A phenylalanine closes the chain of the target, a bacterial addiction module toxin, and marks one edge of the site addressed by a 92-residue helical minibinder. The rest of the site consists mostly of strands and loops, with hydrophobic side chains bordered by charged ones. All structures and binding effects described here are computed, and none has been measured.

Target sequence: MYQVILEEPVQRQIRKLDPFVQKRLFRALVKLEKNPRAAGTKKLRGINDLYRLRVGDFRVLYQIEDDKLFVLVVALGHRRDIYRF

Starting binder sequence: DEEKFRRSKDGRVLMRFFREVAVNPELRRAFLAAVERLFGPEKAREVASASPEDQGRRAGRLFLEAAADPRSGKSLPQLAFALLKAVMDAQQ

Modelled complex:
Amino acid sequence: MYQVILEEPVQRQIRKLDPFVQKRLFRALVKLEKNPRAAGTKKLRGINDLYRLRVGDFRVLYQIEDDKLFVLVVALGHRRDIYRF
Amino acid sequence: DEEKFRRSKDGRVLMRFFREVAVNPELRRAFLAAVERLFGPEKAREVASASPEDQGRRAGRLFLEAAADPRSGKSLPQLAFALLKAVMDAQQ
Repeated sequence: MYQVILEEPVQRQIRKLDPFVQKRLFRALVKLEKNPRAAGTKKLRGINDLYRLRVGDFRVLYQIEDDKLFVLVVALGHRRDIYRF
Repeated sequence: DEEKFRRSKDGRVLMRFFREVAVNPELRRAFLAAVERLFGPEKAREVASASPEDQGRRAGRLFLEAAADPRSGKSLPQLAFALLKAVMDAQQ
């Protein structure tokens, strides 16, 4: 099984969400422990180890490190988070 | 903190992504489209004018400027998410 790793900035982001959404996100992350390449995930083309998981209106970007059996959650955001700077 | 982010696992993933942009033309096209979406065509042209191996550093500077701008209100992790999402959207 893989270990899902959430660094503090991502954890803070999750803690600010509605408790119902938090539960859905954590259930989805638990599924990545068993199979980080299951149906419903999508790979970023050109980078073999970056993936996206869809959880309702949220997207989880993560890296798979097969050597260490790690899933590093890189970023989390809403599908409508479009930023113009 | 910029230095703390660069040393974090999330920051290192982003740095490696920029390195891949330098050697993969298809990924680089999606990356430049994402920069244009996030920062506008003028900033995208400035990044595109650099050599492929420098384009990541140029984009990184835009991120640091945006994170420092009080009008932006975005942290570096939020900007990293926005970039990677925009790249994936451009590949669709």

Each round applies one or two swaps to the parent sequence, the best binder at that point.

## Round 1: positions 13 and 39

The pair p.Val13His/p.Phe39Val is predicted to weaken binding and is dropped. In the parent sequence, Val13 on helix 2 rests against target Leu50, Gln63 and Val74, while Phe39 on helix 3 meets target Phe85. The variant cannot be placed reliably, so poorer hydrophobic packing is only an inference.

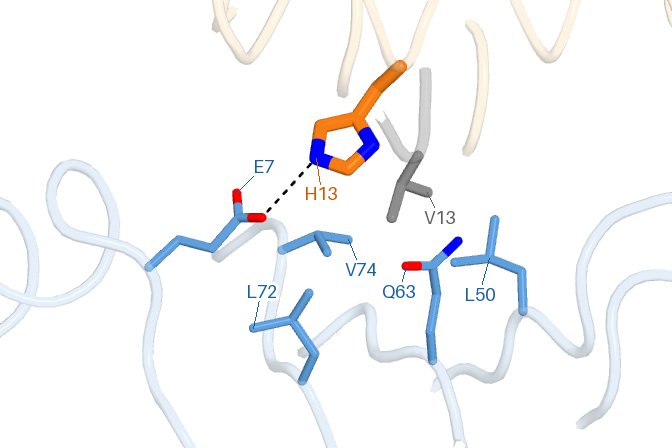
The p.Val13His swap near target Leu50, Gln63 and Val74, with the old side chain gray, the new one orange and target residues blue. Dashes in these pictures mark polar contacts in a single prediction; the text counts only contacts that most of the models share.

## Round 2: position 10

Alone, p.Asp10Glu is predicted to strengthen binding and enters the parent sequence. Asp10 on helix 2 touches target Val74 but holds its negative charge near target Glu7. The longer glutamate contacts both, and binder Lys9 trades a backbone hydrogen bond to Glu7 for a salt bridge. The extra reach probably eases charge repulsion.

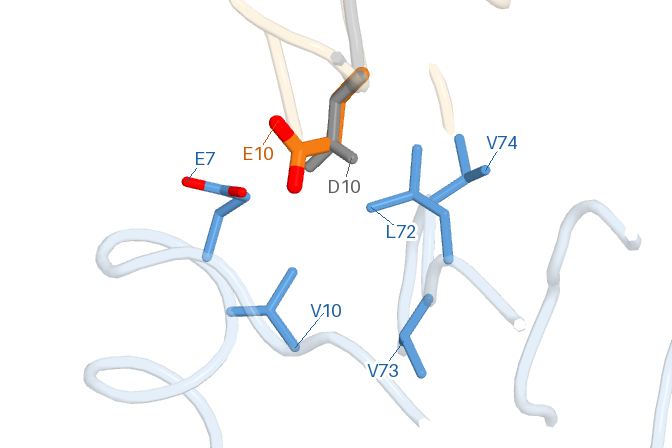
The p.Asp10Glu swap beside target Glu7 and Val74.

## Round 3: positions 37 and 81

With p.Arg37Lys/p.Phe81Trp, binding is predicted to weaken sharply, and the parent sequence stays. Arg37 on helix 3 only grazes the target's tail, whereas Phe81 on helix 6 nestles among target Arg59, Leu61, Ala75, Leu76 and Gly77. Tryptophan may be too bulky there, but no dependable model of the complex emerges.

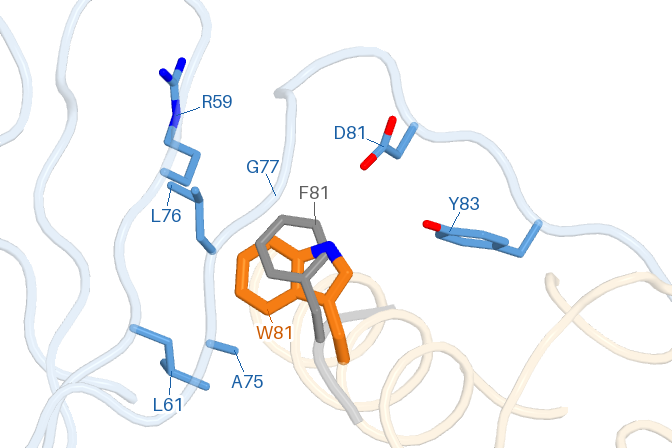
The p.Phe81Trp swap among target Arg59, Leu61 and Ala75 to Gly77.

## Round 4: positions 37 and 91

The combination p.Arg37Trp/p.Gln91Leu is predicted to weaken binding greatly and is discarded. Gln91 on helix 6 hydrogen-bonds with target Arg45 through both backbone and side chain, and leucine cannot supply the latter bond. The variant's placement is uncertain, however, and the large tryptophan could also interfere.

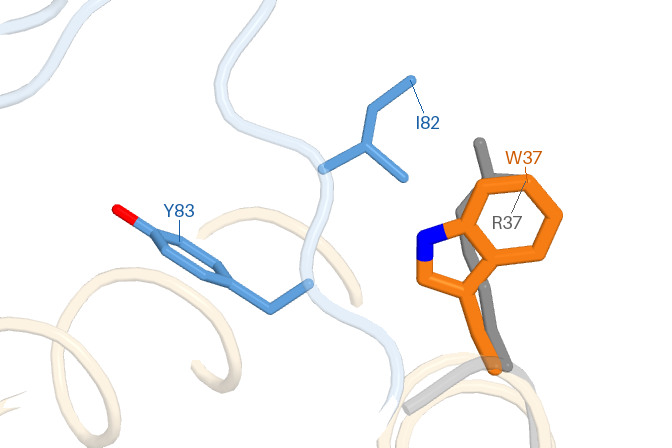
The p.Arg37Trp swap, overlaid on the earlier design's pose, near target Ile82 and Tyr83.

## Round 5: positions 9 and 10

Introducing p.Lys9Phe/p.Glu10Asn is predicted to weaken binding, so neither swap is kept. Both new residues form backbone hydrogen bonds to target Glu7, and Asn10 also bonds to the backbone of target Val74. These gains may not repay the lost salt bridge from binder Lys9 to Glu7.

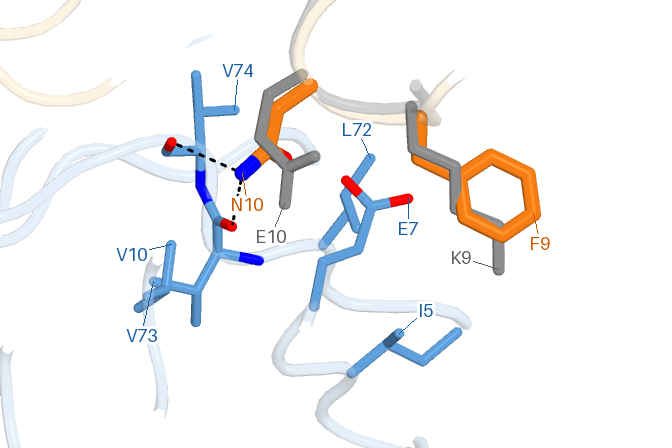
The p.Lys9Phe/p.Glu10Asn swaps near target Glu7, Leu72 and Val74.

## Round 6: positions 72 and 85

The pair p.Ser72Thr/p.Lys85Ser is predicted to strengthen binding greatly, and both swaps are carried forward. Lys85 on helix 6 lies against target Arg79 and bonds to its backbone; serine instead hydrogen-bonds to target Arg52 through backbone and side chain. The binder's loop residue Thr72 only brushes target Phe85. Removing a positive charge from an arginine-rich patch plausibly helps, although the swaps are not tested separately.

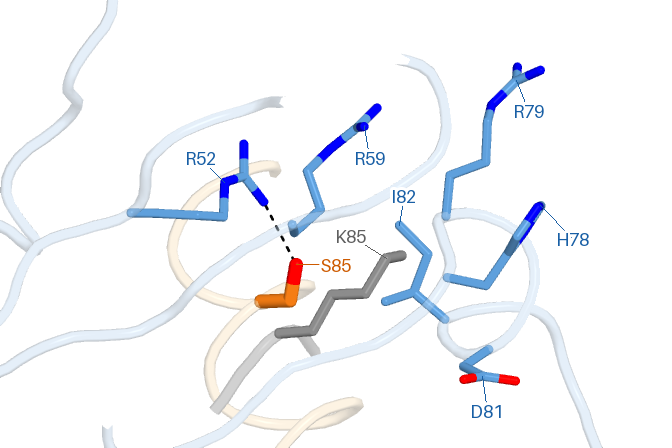
The p.Lys85Ser swap near target Arg52, Arg59 and Arg79.

## Round 7: positions 81 and 91

Binding is predicted to weaken markedly with p.Phe81His/p.Gln91Ala, which is set aside. His81 keeps most of the phenylalanine's contacts and adds hydrogen bonds to the backbone of target Arg59 and Gly77. Ala91 gives up the bonds to target Arg45, and binder Arg16 loses its salt bridge with target Asp49. These losses appear to outweigh the gains.

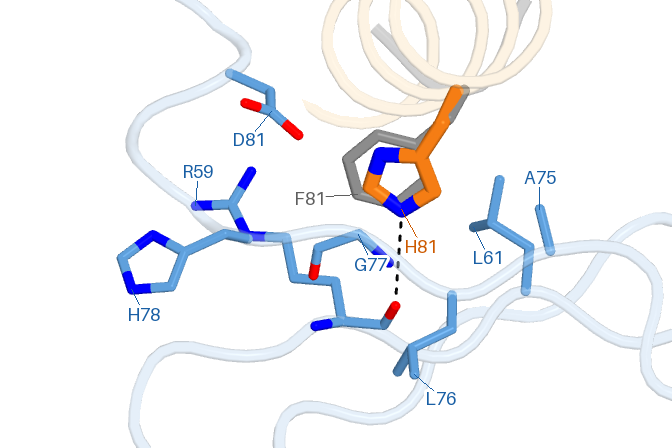
The p.Phe81His swap among target Arg59, Leu61 and Gly77.

## Round 8: position 37

The swap p.Arg37Leu leaves predicted binding about the same and is not adopted. Binder Arg37 now leans on target Ile82, while leucine only skims Ile82 and Arg84, suggesting that this peripheral contact contributes little.

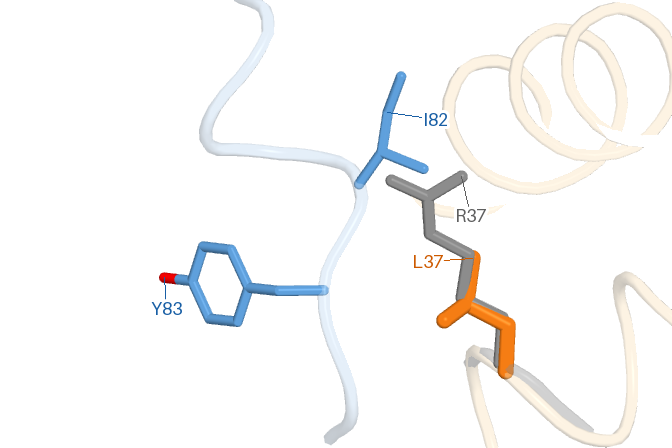
The p.Arg37Leu swap beside target Ile82 and Tyr83.

## Round 9: positions 16 and 74

Predicted binding is essentially unchanged by p.Arg16Lys/p.Lys74His, and the parent sequence stands. Lys16 on helix 2 preserves the salt bridge to target Asp49. In the binder's loop, His74 forfeits a salt bridge to target Asp81 but touches target Tyr83 as well as Phe85, possibly an even exchange.

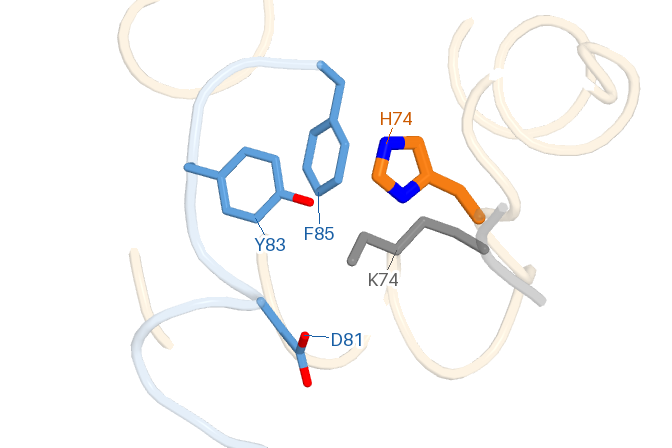
The p.Lys74His swap near target Asp81, Tyr83 and Phe85.

## Round 10: positions 81 and 88

Together, p.Phe81His/p.Met88Ile are predicted to strengthen binding and join the parent sequence. His81 again bonds to the backbone of target Arg59 and Gly77. Further along helix 6, Ile88 retains methionine's contacts with target Lys42, Leu44 and Arg52 while shedding Lys43 and Tyr51; its less flexible side chain may suit this patch. Since histidine is tolerated here, losing binder Gln91 becomes the likelier explanation for round 7.

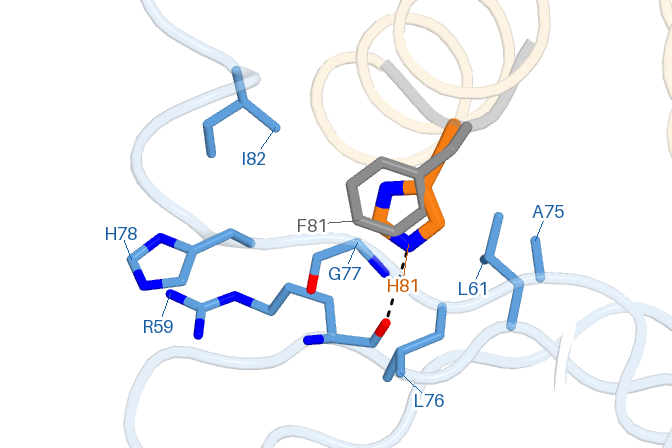
The p.Phe81His swap with target Arg59, Leu61, Gly77 and Ile82.

## Round 11: positions 10 and 49

With p.Glu10Leu/p.Ser49Gly, binding is predicted to strengthen, and both swaps are retained. Leu10 touches target Ala75, as the glutamate does in the parent sequence, and binder Val13 gains contact with target Gln63. Removing a negative charge near target Glu7 may help. Position 49 on helix 4 has no lasting target contact with either residue, so its share is unclear.

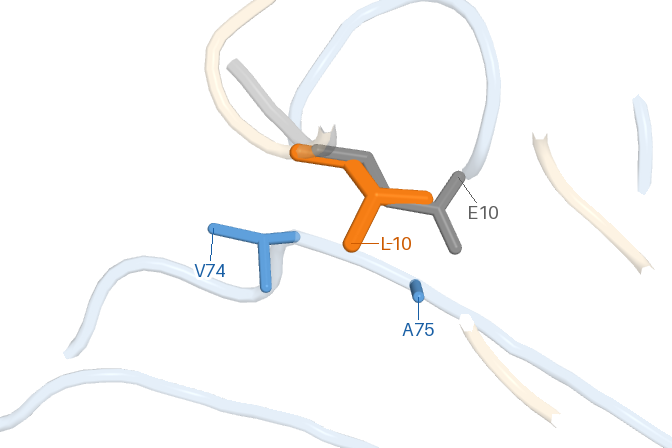
The p.Glu10Leu swap beside target Val74 and Ala75.

## Round 12: positions 17 and 84

The pair p.Phe17Gln/p.Leu84Tyr is predicted to weaken binding severely and is rejected. On helix 2, Gln17 loses the phenylalanine's contact with target Ile47, and the neighboring salt bridge to target Asp49 disappears. On helix 6, Tyr84 meets the same target Leu44, Leu50 and Leu61 as leucine does. Both swaps bring polar groups to a hydrophobic surface, which probably accommodates them poorly.

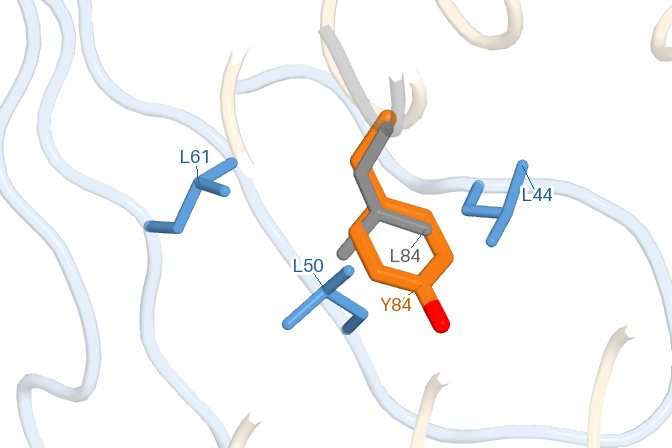
The p.Leu84Tyr swap against target Leu44, Leu50 and Leu61.

## Round 13: positions 79 and 92

Introducing p.Leu79Met/p.Gln92Phe is predicted to weaken binding, leaving the parent sequence in place. Met79 on helix 6 maintains contact with target Phe85. At the binder's end, Phe92 still lies against target Lys42 but lacks glutamine's hydrogen bond to it, a possible source of the decline.

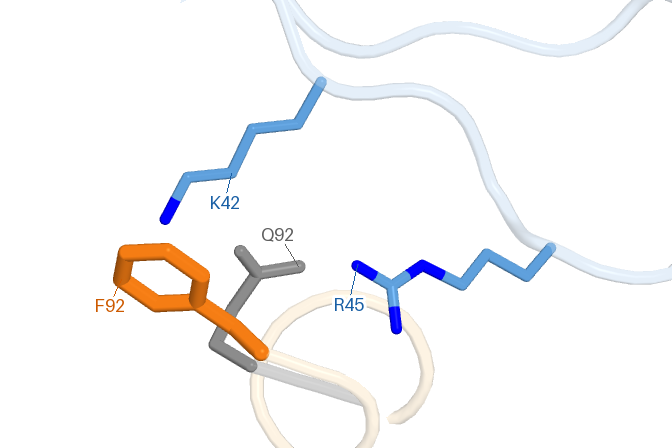
The p.Gln92Phe swap near target Lys42 and Arg45.

## Round 14: position 24

The single swap p.Asn24Phe is predicted to weaken binding and is not kept. Asn24, in a binder loop, scarcely reaches target Gly46, and phenylalanine finds no stable partner. Helix 2 nevertheless loses contacts with target Ile47, Asp49 and Gln63, suggesting an indirect effect through loop shape.

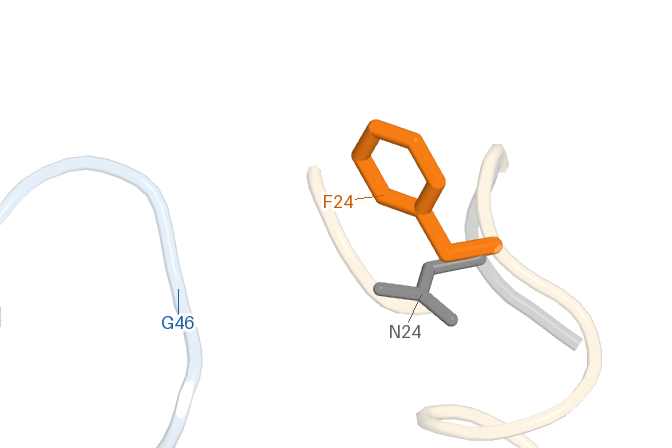
The p.Asn24Phe swap near target Gly46.

## Round 15: positions 10 and 37

With p.Leu10Phe/p.Arg37Ala, predicted binding holds about level, and the parent sequence is unchanged. Phe10 reaches target Leu61 and Val74 in addition to Ala75, while Ala37 loses a faint contact with the target's tail. The broader contact brings no evident net benefit.

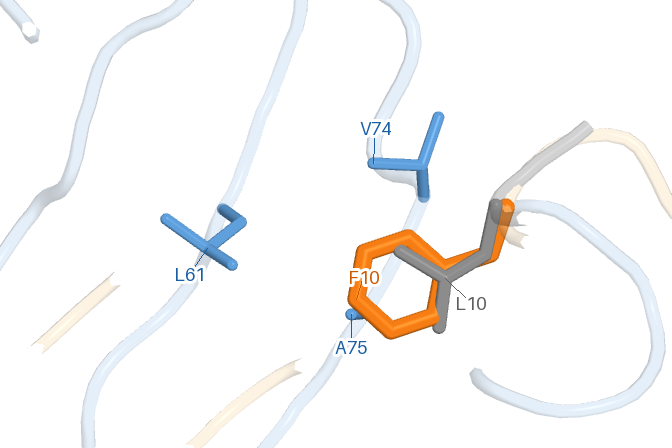
The p.Leu10Phe swap near target Leu61, Val74 and Ala75.

## Round 16: positions 87 and 92

The combination p.Val87Ile/p.Gln92Ala is predicted to weaken binding substantially and is dropped. Ile87 on helix 6 keeps valine's contact with target Leu44, but binder Phe17 loses its own, perhaps through crowding. Ala92 also loses the hydrogen bond to target Lys42. Either change could contribute.

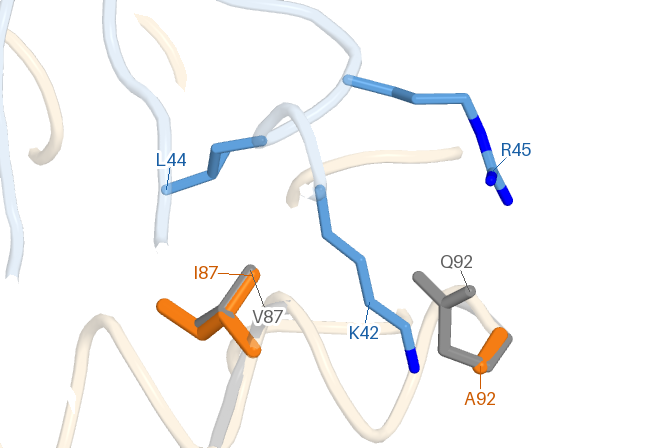
The p.Val87Ile/p.Gln92Ala swaps near target Lys42, Leu44 and Arg45.

## Round 17: positions 37 and 81

Little change in binding is predicted for p.Arg37Lys/p.His81Phe, which is not adopted. Lys37 stays as peripheral as arginine. Phe81 gives up the hydrogen bonds to target Arg59 and Gly77 but occupies the same pocket and also touches target Asp81, which may compensate.

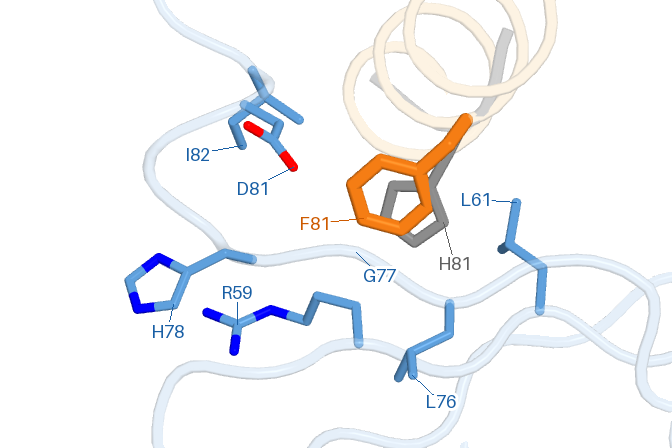
The p.His81Phe swap among target Arg59, Gly77 and Asp81.

## Round 18: position 81

On its own, p.His81Phe is predicted to leave binding much the same, so histidine stays. Phenylalanine trades the bonds to the target backbone for contacts with target Asp81 and Ile82, and binder Ser85 regains a hydrogen bond to target Arg52. The similar showing of the two rings points to p.Met88Ile as the likelier source of the gain in round 10.

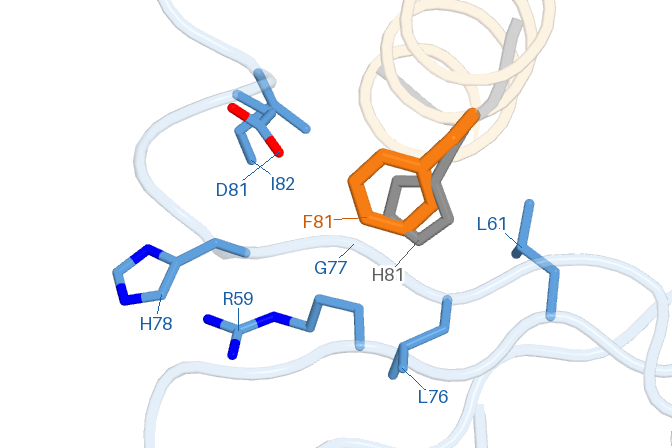
The p.His81Phe swap with target Arg59, Gly77, Asp81 and Ile82.

## The resulting design

The best design overall comes from round 11 and is predicted to bind far more strongly than the start, in a well-defined modelled arrangement. It carries p.Asp10Leu/p.Ser49Gly/p.Ser72Thr/p.Phe81His/p.Lys85Ser/p.Met88Ile.

Final binder sequence: DEEKFRRSKLGRVLMRFFREVAVNPELRRAFLAAVERLFGPEKAREVAGASPEDQGRRAGRLFLEAAADPRTGKSLPQLAHALLSAVIDAQQ

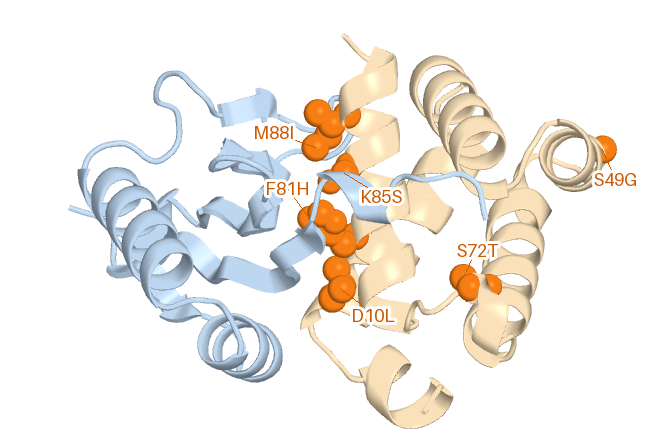
The final complex, with the target pale blue, the binder pale orange and side chains that differ from the start as orange spheres.

## What the target wants

The predictions favor an interface carried by binder helices 2 and 6, although many preferences are inferred from paired swaps. On helix 6, they favor histidine or phenylalanine at 81, a small polar serine at 85 facing target Arg52, and aliphatic Leu84, Val87 and Ile88 around target Leu44. Glutamines at binder positions 91 and 92 supply hydrogen bonds to target Arg45 and Lys42.

On helix 2, they favor lysine at 9, a hydrophobic residue at 10, nonpolar Val13 and Phe17, and a positive charge at 16 opposite target Asp49. Binder Leu38, Phe39 and Leu79 provide a hydrophobic seat for the target's terminal Phe85, while binder position 37 tolerates several side chains.

The same predictions argue against aspartate at binder position 10, phenylalanine in the loop at 24, and probably lysine at 85 and tryptophan at 81. They also discourage polar groups at 13, 17 and 84, and replacing either terminal glutamine with a side chain that cannot hydrogen-bond.